User: Here is the target, a polymerase beta nucleotidyltransferase domain-containing protein from Gammaproteobacteria: MVTMNAIVALCDNGFMSTESNAPLLARLAALLAEQPDIQLAIVFGSLASGRLRSDSDVDVAVLADEPISQERKARLIELLAQTSARPVDLVDLRTAGVPIRRSVLLGGRRLLCRDKAAYASLLSRMLADSADFLPYRERLLRQRRDAWIR

And here is the starting design, a 91-residue minibinder: MSLEEKYNKILEISKKRLREYFEEFKEEIKKESDDPEVIEEMYVEFFEEMFLEFFKFLDKQFKREKEREFKNSILLEVFMFLQDLKEKSLR

Folding the sequences together gives this model.
């Protein structure tokens, strides 16, 4: 099977695809690693799915020790935008609603994690809050649950 | 059985069972499609469904508040394990 990185590279102008995104992801991770108040950072949206277009925004979610002030948020957006050369949407995971938390945690791509316990707690809470909202294949779901551990 | 023994047993059994289910799922995917976008959607749906079922299983295993940290730790370890399986399968 052609890898996801290779699939994207073959479908675009040769070599701009997922390998192009890997340097961007590395630069974003390095920038966020320089921010000591950031305990968890996740890219989501088109960058996370490997479908970033030339006109796409960069979607980043972060968890800090406390809710991020508007001044800190604006500063982070500026730094991330300079690094990515793109508009940035920044989500504070401490205050985000359930639909956004679910999209970030399940569909996102982790850049940085300094606090595994906080990450695990966010994940557990999101699953508990959204248990009835996940789409199901009815037959598959029942069979998996019944046979999970015998 | 100690909480630590229960933690290790559940983690080990869960990774083994999830890998087995994943191998069965790979065989089903081969029958369904060779379109990369469809394959990716099937993997995403599979991992989300299995992860939700695993969470429900953990809820049954760890009901006391004092057990919450062990439950959360297992949940994260299994989540990372499943993400790694998904990434390797989509490469």
């Amino acid at each position: 099977m052609v890898t996801m990185n290779a699939i994207v590279a073959l479908c675009d102008n040769g070599f701009m695809s997922t390998e192009s995104n890997a340097p961007l992801l590395a630069r974003l991770a390095a920038l966020l690693a320089e921010q000591p108040d950031i305990q968890l950072a996740i890219v989501f949206g088109s960058l996370a799915s490997g479908r970033l277009r030339s006109d796409s925004d960069v979607d980043v979610a972060v968890l800090a020790d406390e809710p991020i002030s508007q001044e800190r948020k604006a500063r982070l957006i500026e730094l991330l935008a300079q690094t990515s050369a793109r508009p940035v949407d920044l989500v504070d995971l401490r205050t985000a609603g359930v639909p956004i938390r679910r999209s970030v945690l399940l569909g996102g791509r982790r850049l940085l994690c300094r606090d595994k316990a906080a990450y695990a707690s966010l994940l557990s809470r999101m699953l508990a809050d959204s248990a009835d909202f996940l789409p199901y294949r009815e037959r598959l779901l029942r069979q998996r649950r019944d046979a999970w551990i015998r | 059985m100690s909480l630590e023994e229960k933690y290790n047993k559940i983690l080990e059994i869960s990774k083994k069972r999830l890998r087995e289910y994943f191998e069965e799922f790979k065989e089903e995917i081969k029958k369904e499609s060779d379109d990369p976008e469809v394959i990716e959607e099937m993997y995403v749906e599979f991992f989300e469904e299995m992860f939700l079922e695993f969470f429900k299983f953990l809820d049954k295993q760890f009901k006391r508040e004092k057990e919450r940290e062990f439950k959360n730790s297992i949940l994260l370890e299994v989540f990372m394990f499943l993400q790694d399986l998904k990434e390797k399968s989509l490469r």

Where do they meet?

Advisor: Mainly along the binder's second and third helices. Its Phe51, Phe55, Leu75, Leu76, Phe79 and Met80 cover a largely hydrophobic patch that includes the target's Leu106, Tyr119, Leu123 and Leu127. Binder glutamates pair with the target's Arg51, Arg102 and Arg145. Every structure and binding outcome here is computed, not measured. Each mutant is compared with the baseline, the best design so far.

User: Would F57D/N72F be predicted to make a stronger or weaker binder?

Advisor: Much weaker. In the baseline, binder Phe57 lies against the target's Trp148, while Asn72 touches Ala120 and hydrogen-bonds to Ser124. Aspartate gives up the aromatic surface, and phenylalanine cannot make that bond. Either could matter, but the mutant has no reliable pose to inspect.

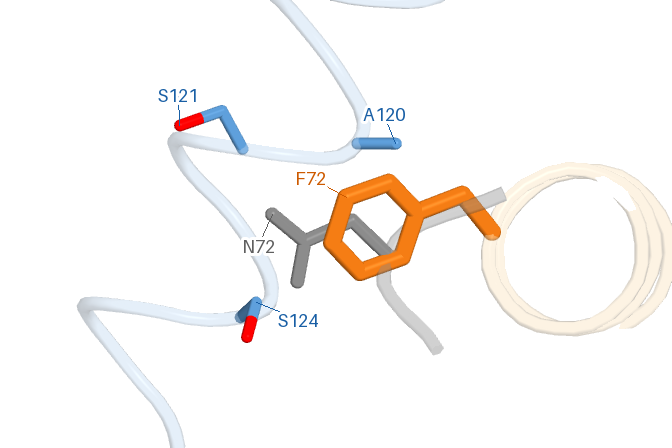
The N72F swap near the target's Ala120, Ser121 and Ser124, with the old side chain gray, the new one orange and target residues blue. Throughout, dashed lines are the polar contacts of just the one model drawn; the description keeps to bonds found in a majority of the models.

User: Is predicted binding diminished in the R17T/F25M mutant?

Advisor: Yes, diminished. Binder Arg17 and Phe25, in the first helix, only graze the target, near Trp148 and Arg137 respectively, and neither replacement keeps a steady contact. The pose shifts: binder Met80 reaches Arg110, but Phe51 leaves Leu106. The cost may be indirect.

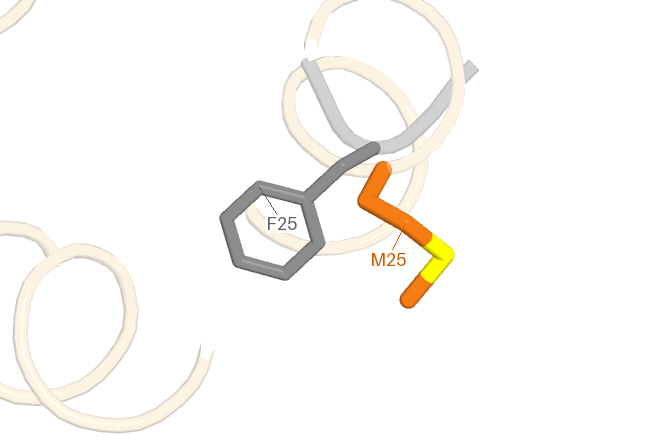
The F25M swap, with the old binder laid onto the new pose and no target residue close enough to draw.

User: Is modelled binding worse or better with S14M/R17L?

Advisor: Neither; about the same. Binder position 14 makes no lasting contact either way, and Leu17 drops the arginine's faint touch. In a shifted pose, binder Glu48 gains bonds to Ser130 and Arg137, while Glu40 loses its salt bridge to Arg51. Arg17 appears dispensable.

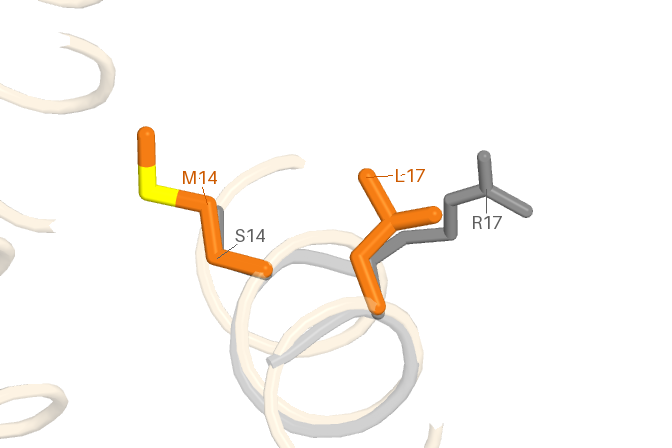
The S14M and R17L swaps, with the old binder laid onto the new pose and no target residue within drawing range.

User: What is the expected binding outcome of E48M/F79W?

Advisor: Probably much diminished binding. Binder Glu48 pairs with the target's Arg102 and rests on Leu106; methionine exchanges these for Met126. Trp79 keeps the phenylalanine's contact with Leu123, adds Leu105, Leu106 and Met126, and hydrogen-bonds to Tyr119. Yet the binder moves and its Asn72 loses the bond to Ser124. The missing charge, the larger ring or both may outweigh the added contacts.

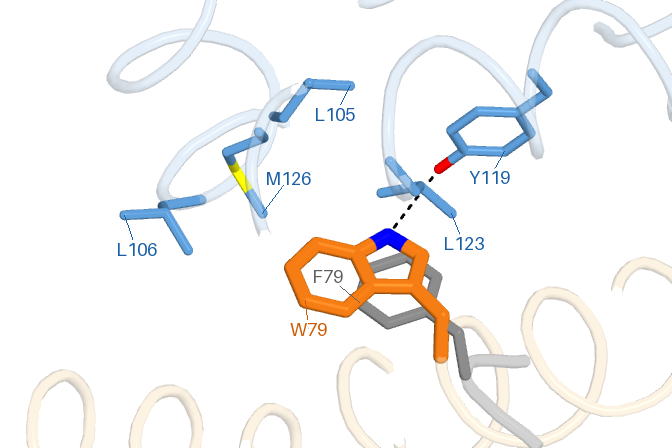
The F79W swap among the target's Leu105, Leu106, Tyr119, Leu123 and Met126.

User: Give me a call on M80V/L90Y: keep, cut, or indifferent?

Advisor: Keep; predicted binding improves, and this becomes the baseline. Val80 only brushes the target's Arg110 and Tyr119, whereas methionine packs against Tyr119. Near the end of the third helix, Tyr90 skims Thr18, Glu19 and Ala48, where leucine has no steady partner. Those touches explain little. The accompanying shift may matter more, bringing binder Val44 onto Leu106 and Glu49 onto Arg137, though the Glu40 salt bridge to Arg51 goes.

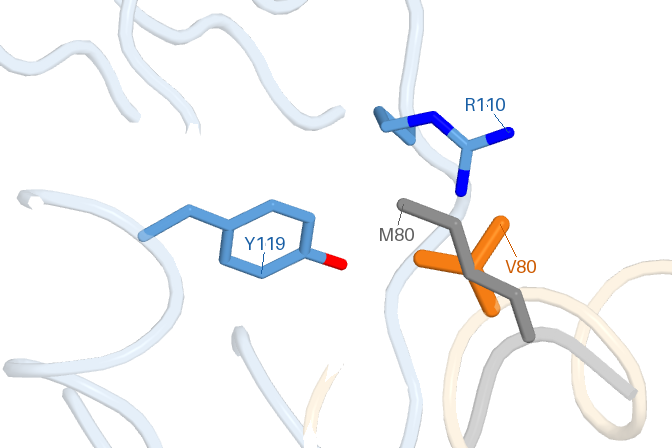
The M80V swap beside the target's Arg110 and Tyr119.

User: Briefly, what is the expected effect of E45D/E87I on binding?

Advisor: It is expected to enhance binding, so both swaps join the baseline. Binder Glu45 hardly reaches the target's Tyr136, but the shorter Asp45 pairs with Arg102 and touches Leu140. Ile87 gives up a salt bridge to Arg109 yet still packs against it, plausibly using the arginine's hydrocarbon stem. Binder Phe79 and Lys86 also gain contacts with Leu106. Neither swap can take sole credit.

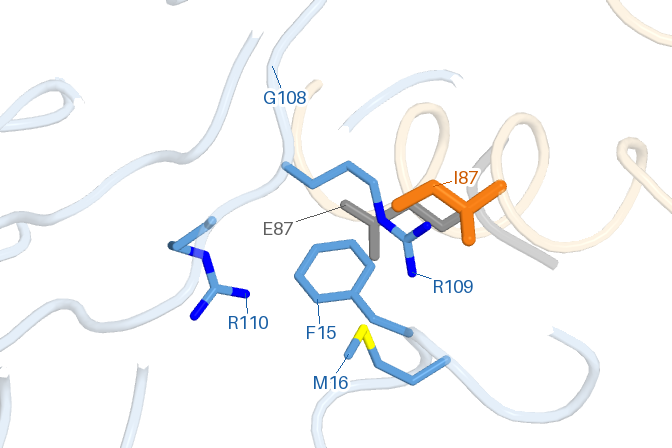
The E87I swap near the target's Phe15, Arg109 and Arg110.

User: Would you call F25H/V80M a stronger or weaker binder?

Advisor: Stronger, by prediction, making it the new baseline. Binder position 25 has no steady target contact before or after. Val80 now rests only on Arg110, whereas the restored methionine also reaches Lys116 and Tyr119. Its long, flexible chain is the more visible explanation, though His25 could contribute indirectly.

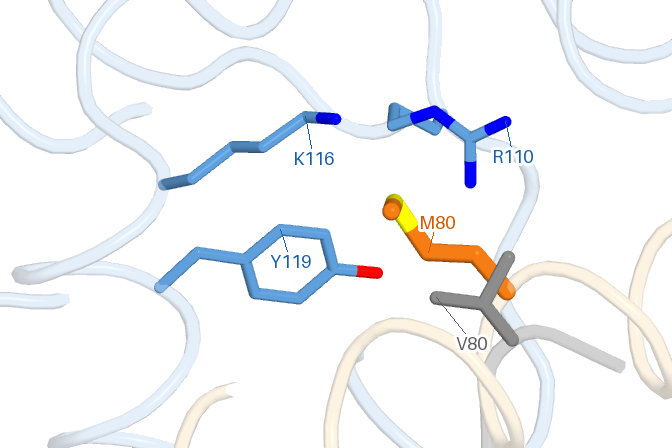
The V80M swap with the target's Arg110, Lys116 and Tyr119.

User: Does F51L/F57Y diminish predicted binding?

Advisor: Yes. Binder Leu51 sits on the target's Leu127 as the phenylalanine does, and position 57 is now clear of the target with either ring. However, the pose moves: binder Glu48 loses Arg137, and Phe79 trades Leu106 for Tyr119. The larger ring at 51 may help seat the helices.

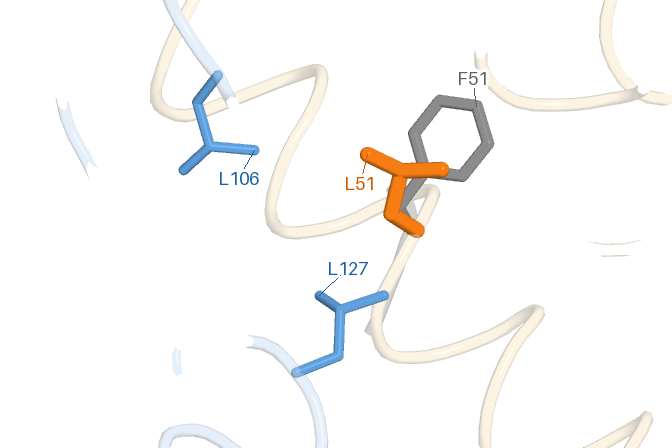
The F51L swap near the target's Leu106 and Leu127.

User: Worse or better with S33T/V44I?

Advisor: Neither; modelled binding is essentially unchanged. Binder position 33 lies in a loop and makes no steady contact. Ile44, in the second helix, keeps valine's contact with the target's Leu106 and adds Gly107, without evident benefit. The baseline stays.

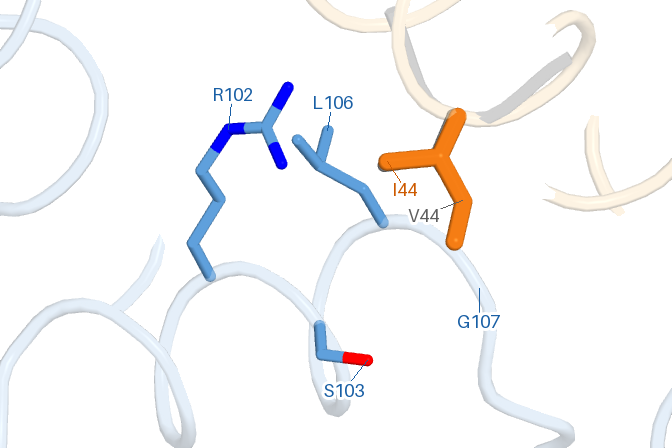
The V44I swap beside the target's Leu106 and Gly107.

User: What outcome is expected for V44I/L52K?

Advisor: Probably unchanged binding. Ile44 again reaches Gly107. Binder Leu52 covers the target's Leu127, Ser130 and Ala131, while lysine retains only Ser130. Binder Glu48 also loses Arg137, and Phe55 loses Ala128. The contacts do not explain why these losses cost so little.

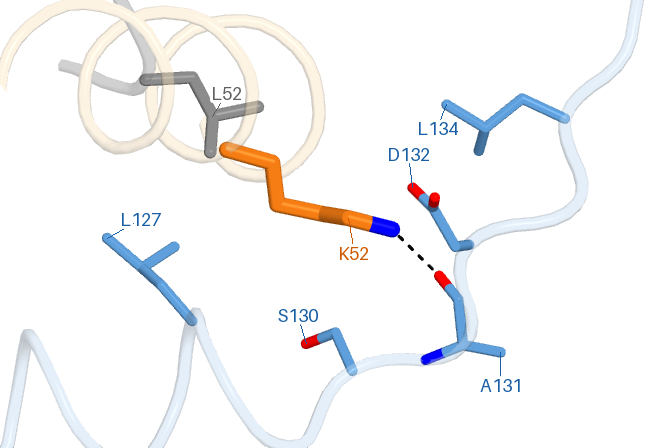
The L52K swap near the target's Leu127, Ser130 and Ala131.

User: Keep, cut, or indifferent on F55L/D84I?

Advisor: Cut; computed binding worsens. Binder Phe55 covers the target's Ser124, Leu127 and Ala128, and Asp84 touches Phe15 and pairs with Arg110. The mutant docks differently, with Leu55 on Tyr119, Ala120 and Leu123, and Ile84 on Leu140. Losing the ring, the charge or both may release the original pose.

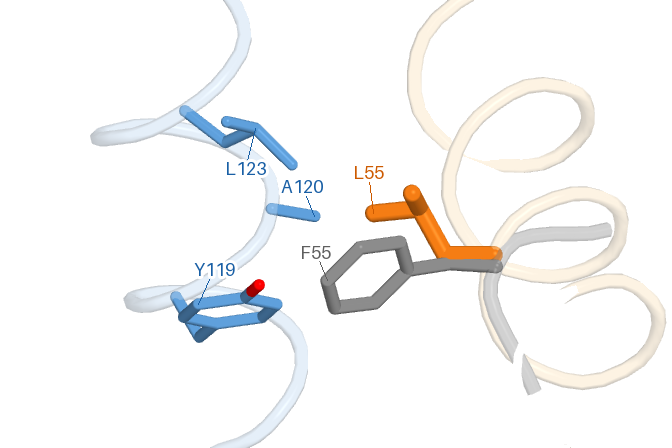
The F55L swap with the target's Tyr119, Ala120 and Leu123, the old binder laid onto the new pose.

User: In short, what should V44I/R91Q do to binding?

Advisor: It is expected to have no real effect. Ile44 once more adds the target's Gly107, and the binder's last residue just brushes Thr18 as either arginine or glutamine. Binder Leu52 slips off Ser130. Valine seems sufficient at 44.

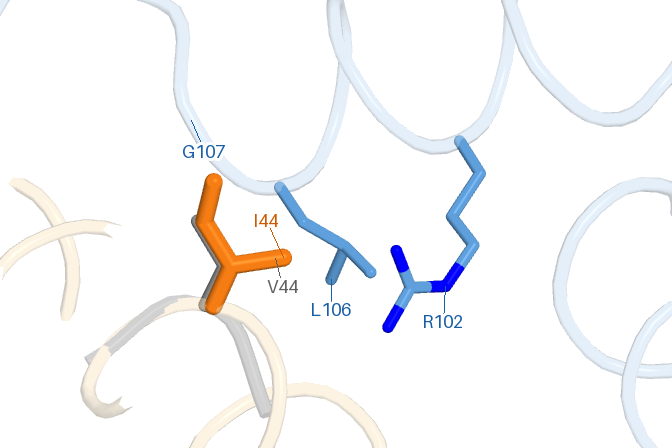
The V44I swap near the target's Arg102, Leu106 and Gly107.

User: With D84W/I87M, is the predicted binder stronger or weaker?

Advisor: Far weaker. Bulky, uncharged Trp84 keeps neither of the aspartate's partners, the target's Arg110 and Phe15. Met87 stays on Arg109 but loses the baseline isoleucine's contact with Phe15. The pose shifts, taking binder Val44 off Leu106. This corner seems to need a close fit, though the swaps' effects cannot be separated.

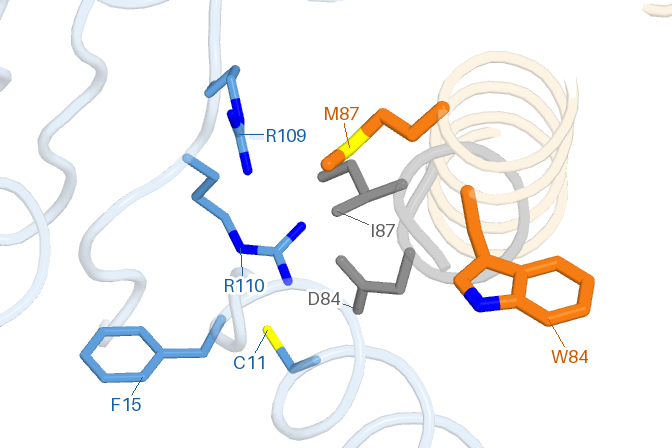
The D84W and I87M swaps near the target's Phe15, Arg109 and Arg110.

User: Is binding diminished in the E32L/E40D mutant?

Advisor: No, it is predicted to hold about level. Binder Leu32 packs against the target's Trp148 and Ile149, where glutamate only grazes Trp148. Asp40 exchanges contact with Ser49 for a salt bridge to Arg51. Both look chemically favorable, but the pose shifts and no net gain appears, so the baseline stands.

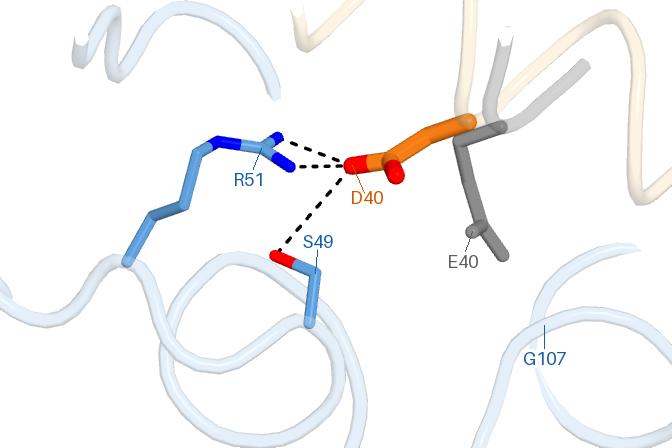
The E40D swap near the target's Ser49, Arg51 and Gly107.

User: Is modelled binding worse or better with Q83P/D84E?

Advisor: Much worse. Binder Gln83 hydrogen-bonds to the backbone of the target's Leu105, and Asp84 pairs with Arg110. Neither replacement holds a steady contact, and binder Glu48 loses its bond to Ser130. Proline may distort the third helix, so this does not show that glutamate alone would be harmful.

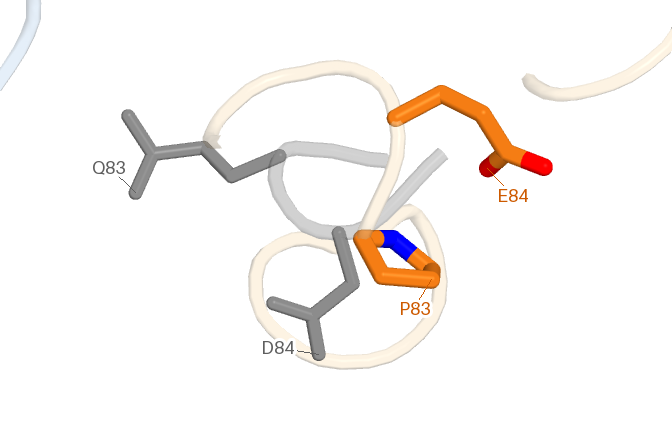
The Q83P and D84E swaps, with the old binder laid onto the new pose and no target residue near enough to draw.

User: What is the expected outcome of E37Q/E48N?

Advisor: Probably diminished binding. Binder Gln37 sits more firmly on the target's Arg51 than glutamate does. But Glu48 bridges Arg102 and Arg137, hydrogen-bonds to Ser130 and rests on Leu106, while the shorter, neutral asparagine merely skims Leu106. The pose shifts too. Losing that network is the likelier cause, consistent with the earlier E48M mutant.

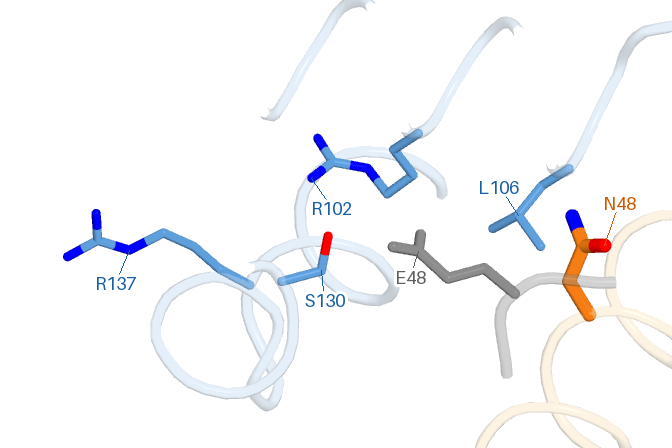
The E48N swap with the target's Arg102, Leu106, Ser130 and Arg137.

User: Which design comes out best overall?

Advisor: The one carrying F25H/E45D/E87I/L90Y, with Met80 restored. It is predicted to bind far better than the start, with a confidently modelled interface.

Its sequence is: MSLEEKYNKILEISKKRLREYFEEHKEEIKKESDDPEVIEEMYVDFFEEMFLEFFKFLDKQFKREKEREFKNSILLEVFMFLQDLKIKSYR

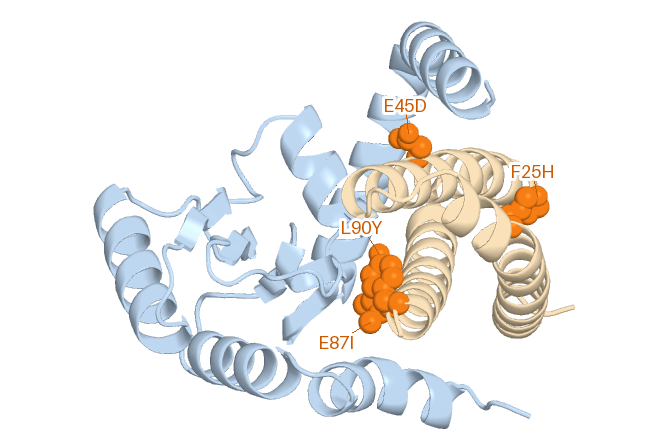
The whole final complex, with the target pale blue, the binder pale orange and side chains that differ from the start as orange spheres.

User: So what does this target want from a binder?

Advisor: The predictions favor a hydrophobic center flanked by well-placed acids. Binder Phe51, Phe55, Leu75 and Phe79 cover the target's Leu123 and Leu127, Val44 and Phe79 meet Leu106, and Leu76 and the long Met80 lie against Lys116 and Tyr119.

Around that center, they favor glutamate at binder position 48, reaching Arg102 and Arg137, and aspartate at 84, facing Arg110. Every mutant altering either is predicted to bind less well, although each carries another swap. Binder Gln83 and Lys86 supply hydrogen bonds to the target's backbone, while nonpolar Ile87 fits against Phe15 and Arg109. In the final model, binder Asp45 rests on Leu141 and Tyr90 on Ser49, so their partners seem less fixed.

The predictions argue against removing the acids at 48 and 84, putting proline in the third helix, or shrinking the rings at 51 and 55. Mutants with tryptophan at 79 or 84, or with F57D/N72F, also fare badly in the models. Extra contacts at 32, 40 and 44 bring no predicted gain, so preserving the central packing and its charge pairs appears to matter more than enlarging the interface.